Scientist: The target is an AlpA family phage regulatory protein from Pseudomonas, and the binder is a nanobody against a mostly helical site on it.

The target sequence is: MNASDWDLSRYDPAATLIRINQVMALTGIGRATVYKLMNQSESGFPQAVKLTNSNARGAPVAWVLAEVLNWNRARIATRNEVAA

The starting nanobody is: QVQLQESGGGLVQPGGSLRLSCAASGFTFSSFMMSWVRQAPGEGREWVSSIFWDGRYAYYADSVKGRFTIARDNVKNTLYLLMDSLKSDDTAVYYCARSLGRNSGYDSWGQGTQVTVSS

Co-folded model of the target and the binder:
Amino acid sequence: MNASDWDLSRYDPAATLIRINQVMALTGIGRATVYKLMNQSESGFPQAVKLTNSNARGAPVAWVLAEVLNWNRARIATRNEVAA
Amino acid sequence: QVQLQESGGGLVQPGGSLRLSCAASGFTFSSFMMSWVRQAPGEGREWVSSIFWDGRYAYYADSVKGRFTIARDNVKNTLYLLMDSLKSDDTAVYYCARSLGRNSGYDSWGQGTQVTVSS
């Protein structure tokens, strides 16, 4: 068991911030695709939260756990819907 | 077929209140985040509020925070928007939308209901 496998069910998902490696693990998508989806508004993928007041390139960001889980639920819920 | 039908709009004086409803059918309502989005005459659509699938968390645009309340009833498959302290700037067509994200990813829309705030 490694530290990245913390039991997230013990936390309030709407107040829990997770980093890129946790987002990748929860969604099953790669780093580049996470950032691509985050920047495509029609995808509905959650926006990152800045962890510092810096706007510098490379400033640390995180995602709200509940929003990542919501995106997963939407993907699961739509898998049987026929595209129009 | 995803179907969303808004109701409850109307004419109200400044400071007044309205409750909007959105009846949902054709999908598993309780599995989706839902949003209210409004469009004032001659303007683009503006996100108003969103609520998680289970109703536990809600988000609001700064312009409506403290005045509007979003709610859902997953038994009746109905989304609500309680609007208090209405202002002329709130005049718009209000749309119910199924959303993949908190203020983005709208993949289904209702026809809208008109809200007009004037003296």

How do they meet?

Colleague: All structures and binding outcomes here are computed, not measured. Numbering runs sequentially along each chain, without an antibody scheme. The site centres on the target's helix from A66 to T78, flanked by D12 to A14, S41 to F45, and E81. All three of the nanobody's binding loops, the CDRs, reach it.

Scientist: What is your best estimate for L to F at position 100, in CDR3: does it strengthen, weaken or preserve binding?

Colleague: It strengthens it, by this estimate. Leucine rests against the target's S43, whereas phenylalanine lies against A74, R75 and T78, keeping the backbone hydrogen bond to N70. The binder's F52 also gains contact with N70. The larger ring probably covers the helix better, and this candidate becomes the baseline.

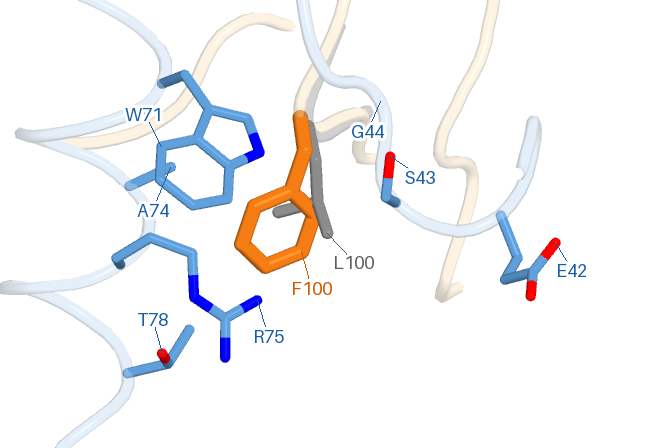
L to F at position 100, with the old side chain gray, the new one orange, and target residues including S43, A74, R75 and T78 blue. Each close-up shows one of several predicted models, with close polar atoms joined by dashes; the description keeps to bonds found in a majority of the models.

Scientist: Do F to Y at position 27 and S to N at position 30, both in CDR1, improve affinity?

Colleague: Yes, predicted affinity improves. Either ring at 27 only grazes the target's E81, while position 30 goes from brushing R73 to making a backbone hydrogen bond with it. That bond may help, but neither mutation is tested alone. Both carry forward.

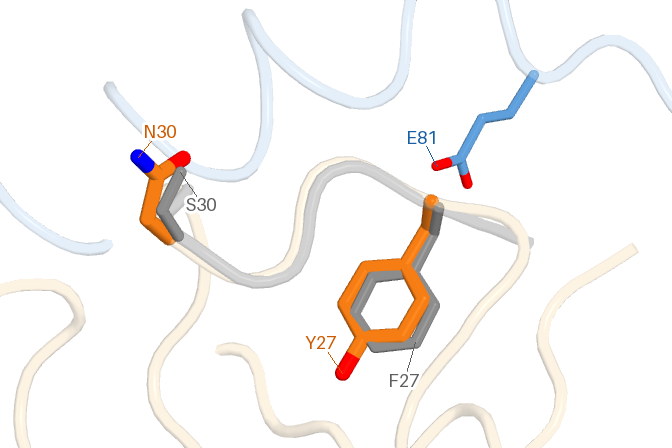
F to Y at position 27 and S to N at position 30, with the target's E81.

Scientist: Is A to T at position 58, with F to S at position 100, predicted to strengthen or weaken binding?

Colleague: It is predicted to weaken it greatly, leaving no reliable bound arrangement. A58, in CDR2, has no consistent target contact, so losing the F100 ring from the helix is the likelier cause, though this pair cannot establish that. The baseline stays.

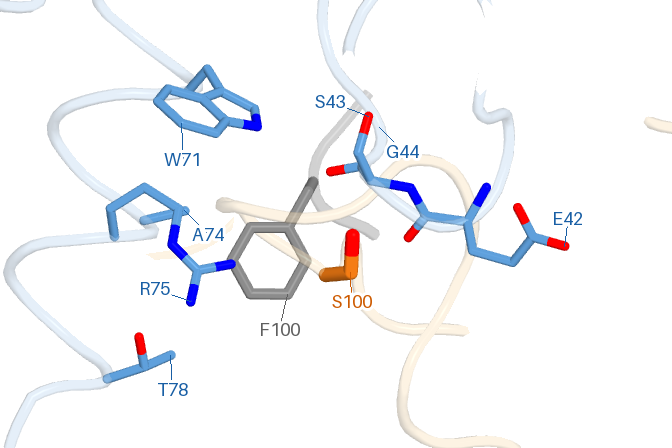
F to S at position 100, overlaid on the earlier pose, near the target's A74, R75 and T78.

Scientist: How would you estimate the effect of F to L at position 52 with S to I at position 104?

Colleague: Binding weakens sharply, by this estimate, and the candidate cannot be placed with confidence. In the baseline, F52 of CDR2 sits against the target's A66, E67 and N70, while S104 of CDR3 skims S41 and G44. Leucine may cover less helix, or isoleucine may crowd its neighbours. Neither is kept.

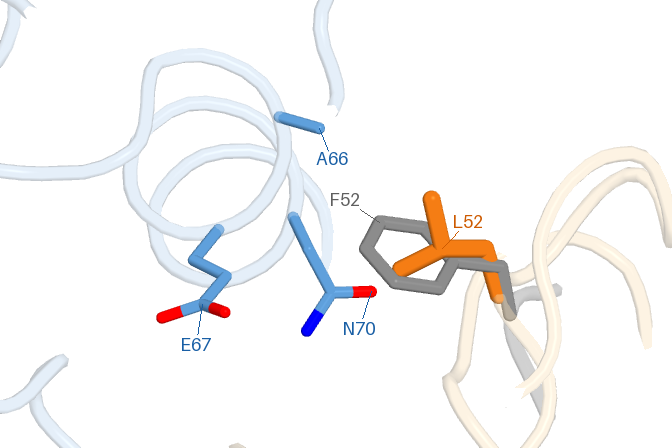
F to L at position 52, beside the target's A66, E67 and N70.

Scientist: Does affinity improve with M to T at position 33 and R to L at position 102?

Colleague: Yes, computed affinity improves. In CDR1, methionine's packing against the target's N70 gives way to a hydrogen bond from threonine, whose hydroxyl plausibly suits that amide. In CDR3, R102 has a salt bridge to the target's E67 in the starting design but hardly reaches it in the baseline. Leucine packs against E67, perhaps along its carbon stem. Although the binder's Y59 loses its hydrogen bond to E67, the pair joins the baseline, with the credit undivided.

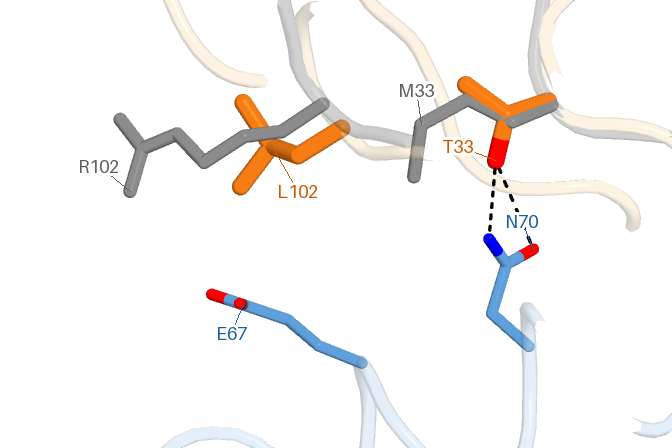
M to T at position 33 and R to L at position 102, with the target's E67 and N70.

Scientist: What is predicted for Y to W at position 27 with F to Y at position 100?

Colleague: Much weaker predicted binding, so both are dropped. Position 27 still only grazes the target's E81, and tyrosine keeps the backbone bond to N70 and the packing against A74, R75 and T78. These contacts do not explain the loss.

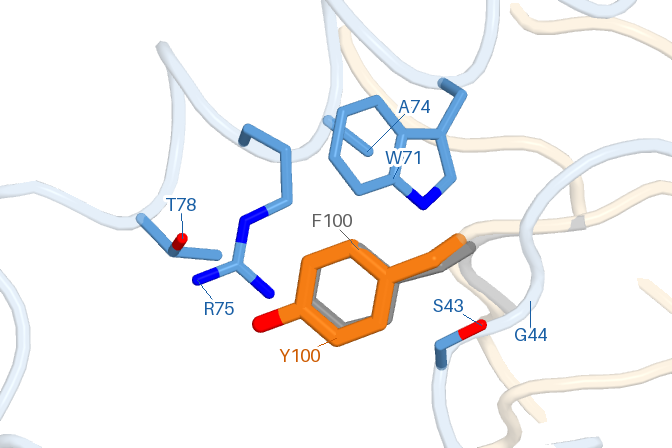
F to Y at position 100, among target residues including W71, A74, R75 and T78.

Scientist: By your estimate, does F to Y at position 52 strengthen, weaken or preserve binding?

Colleague: It weakens it, by this estimate. Both rings meet the target's A66, E67 and N70, but the binder's L102 loses its packing against E67. The added hydroxyl may disturb how the two loops share that glutamate. F52 stays.

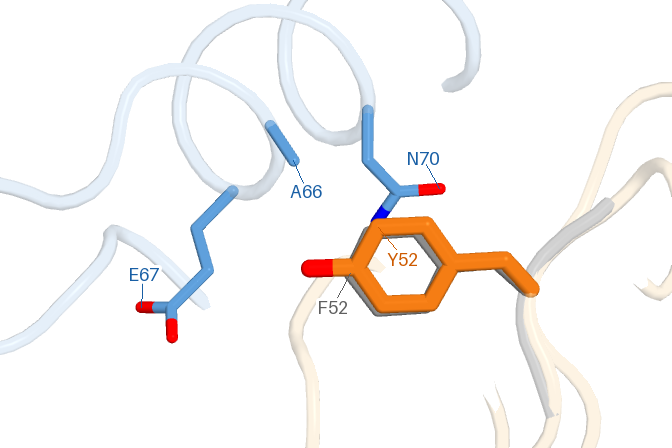
F to Y at position 52, with the target's A66, E67 and N70.

Scientist: Does S to G at position 31, in CDR1, improve affinity?

Colleague: No, predicted affinity drops steeply. Serine lightly touches the target's R73, A74 and A77. Glycine makes no lasting contact, and the binder shifts on the target. Its extra backbone freedom may loosen the loop, and serine is retained.

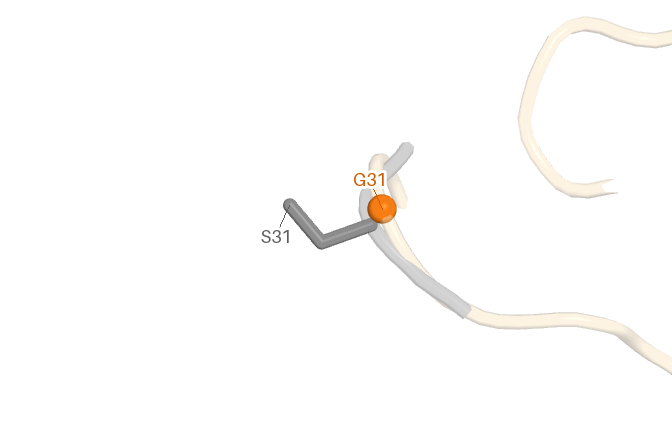
S to G at position 31, with the old binder laid onto the new pose and no target residue close enough to draw.

Scientist: Is Y to R at position 57, with G to S at position 101, predicted to strengthen or weaken binding?

Colleague: It is predicted to weaken it severely, with no dependable placement. In the baseline, Y57 of CDR2 hydrogen bonds to the target's D12 and lies against D12 and A14, while G101 of CDR3 brushes G44 and N70. Arginine could pair with aspartate but may miss the ring's packing, and serine may not fit where glycine does. Both are discarded.

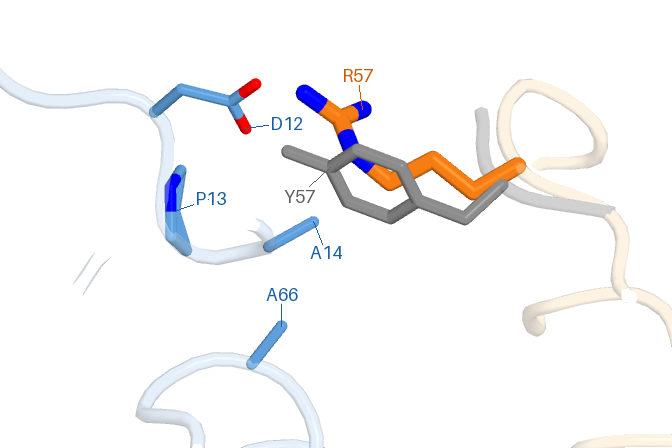
Y to R at position 57, overlaid on the earlier pose, near the target's D12, P13, A14 and A66.

Scientist: What is your estimate for R to V at position 98, in CDR3?

Colleague: Binding is far weaker, by this estimate, and no convincing complex emerges. R98 forms a salt bridge with the target's E81, and valine has neither the charge nor the reach for it. As a lone mutation, this suggests the arginine is an anchor, and it stays.

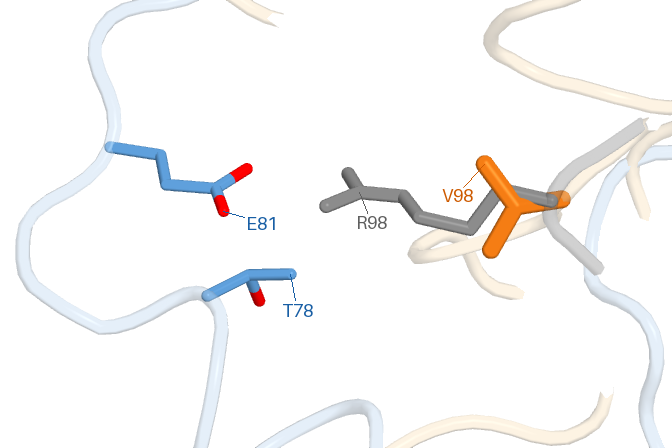
R to V at position 98, overlaid on the earlier pose, with the target's T78 and E81.

Scientist: Does Y to L at position 57 improve affinity?

Colleague: No, modelled affinity drops. Leucine still meets the target's A14 but loses both the hydrogen bond and the packing with D12. This patch seems to reward a polar tip as well as a hydrophobic surface, so tyrosine remains.

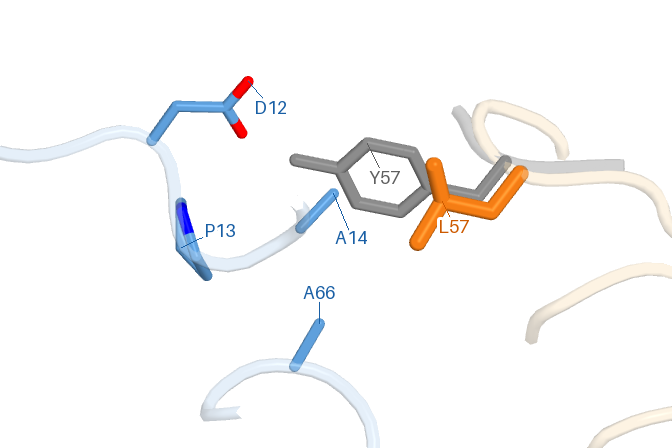
Y to L at position 57, beside the target's D12, P13, A14 and A66.

Scientist: Which way is binding predicted to move with S to D at position 31 and R to N at position 56?

Colleague: It is predicted to weaken greatly, and the binder's position becomes uncertain. The original residues make only glancing contacts, S31 with the target's R73, A74 and A77, and R56, in CDR2, with D12 and P13. Those contacts hardly account for so large a loss. The baseline is unchanged.

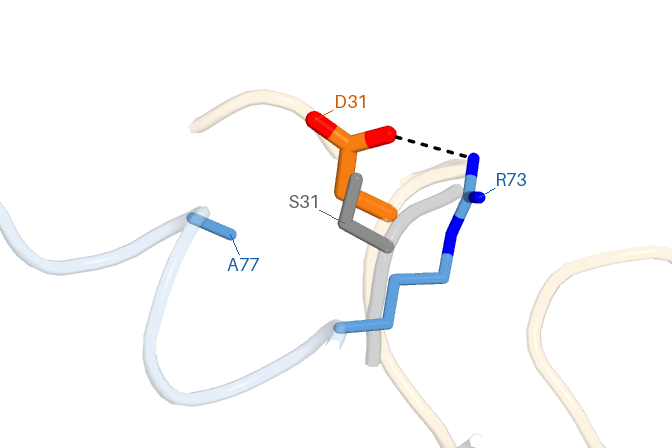
S to D at position 31, with the target's R73 and A77.

Scientist: Would you estimate that R to H at position 98, with G to N at position 105, strengthens, weakens or preserves binding?

Colleague: It weakens it sharply, by this estimate, with no trustworthy pose. Histidine is shorter and mostly neutral, so it is probably a poor partner for the target's E81. G105, in CDR3, hydrogen bonds backbone to backbone with the target's S41, and a side chain might obstruct that approach. Either could be responsible, and neither is kept.

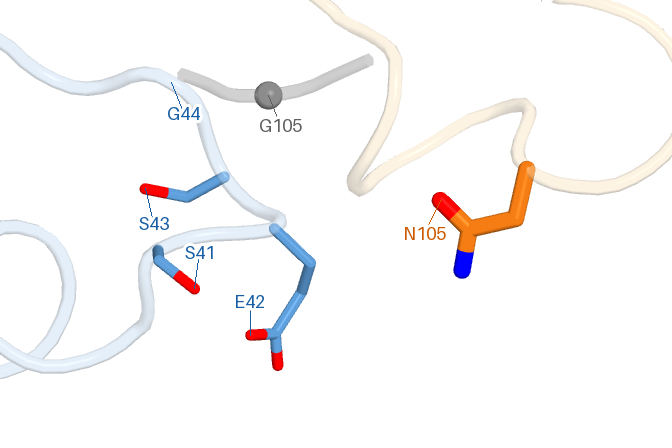
G to N at position 105, overlaid on the earlier pose, near the target's S41 to G44.

Scientist: Does F to S at position 100, on its own, improve affinity?

Colleague: No, predicted affinity falls a long way, again without a reliable complex. Serine could in principle keep the backbone bond to the target's N70, but it is too small to span A74, R75 and T78. Losing the ring appears sufficient to do the damage, so F100 stays.

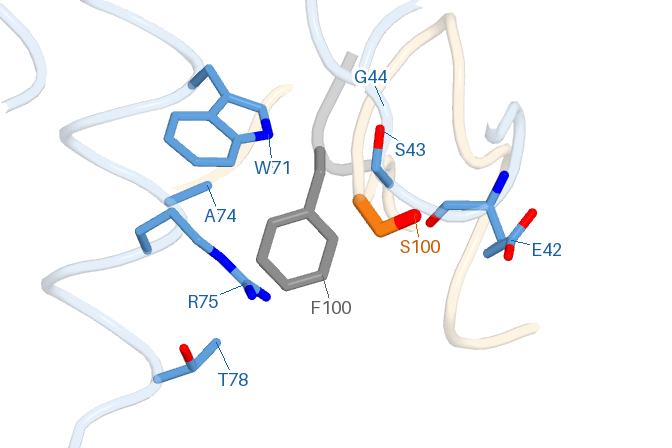
F to S at position 100, overlaid on the earlier pose, with target residues including W71, A74, R75 and T78.

Scientist: Is T to S at position 33, with F to P at position 100, predicted to strengthen or weaken binding?

Colleague: It is predicted to weaken it severely, leaving the pose unresolved. Both original residues hydrogen bond to the target's N70. Serine retains a hydroxyl, but proline removes the aromatic ring and the backbone NH, making it the likelier cause. The baseline holds.

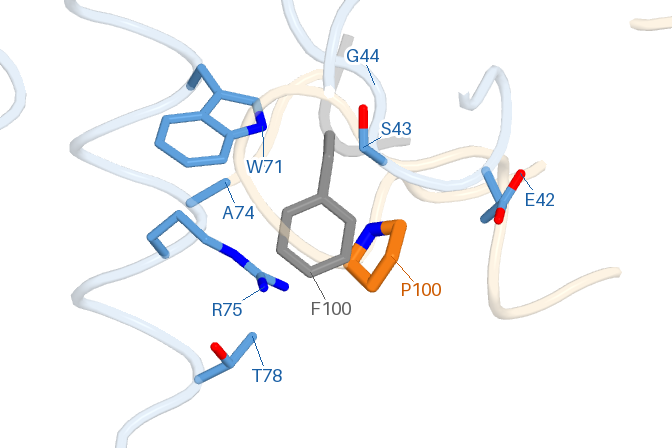
F to P at position 100, overlaid on the earlier pose, near the target's A74, R75 and T78.

Scientist: What is your estimate for F to Y at position 52 with G to M at position 101?

Colleague: Far weaker binding, by this estimate, and no credible placement. F52 lies against the target's A66, E67 and N70, and tyrosine alone there costs less than this pair does. Methionine may add crowding where G101 skims the target's G44 and N70. Neither carries forward.

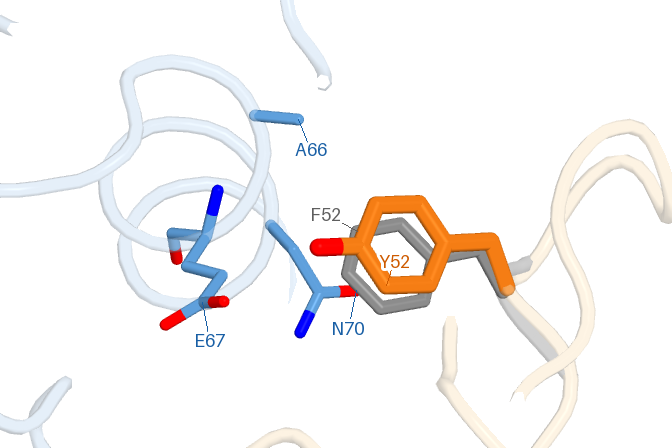
F to Y at position 52, overlaid on the earlier pose, with the target's A66, E67 and N70.

Scientist: Which design comes out best overall?

Colleague: The one combining F to Y at position 27, S to N at 30, M to T at 33, L to F at 100 and R to L at 102. Its predicted binding is far better than the starting design's, with moderate confidence in the modelled interface.

Its sequence is: QVQLQESGGGLVQPGGSLRLSCAASGYTFNSFTMSWVRQAPGEGREWVSSIFWDGRYAYYADSVKGRFTIARDNVKNTLYLLMDSLKSDDTAVYYCARSFGLNSGYDSWGQGTQVTVSS

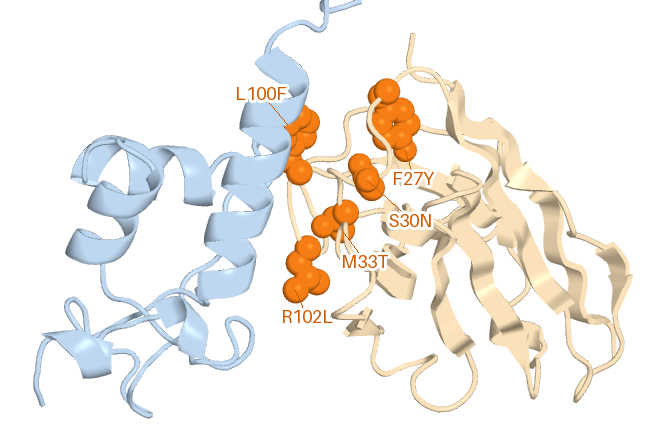
The whole final complex, with the target pale blue, the binder pale orange, and side chains that differ from the start as orange spheres.

Scientist: So what does this target want from a binder?

Colleague: The predictions favor aromatic rings along the target's helix: F100 against A74, R75 and T78, and F52 against A66, E67 and N70. The binder's F32 and W53 also cover the helix, though neither is varied.

Around that core, they favor arginine at 98 for the target's E81 and tyrosine at 57 for D12 and A14. A small hydrogen bonding side chain at 33 and a hydrophobic one at 102 are supported only as a pair, as are Y27 and N30. Backbone hydrogen bonds link the binder's N30, F100 and G105 to the target's R73, N70 and S41, respectively.

They disfavor serine at 100, tyrosine at 52, leucine at 57, glycine at 31 and losing the charge at 98. Keeping glycine at 101 and 105 also looks prudent, though that evidence comes only from paired mutations.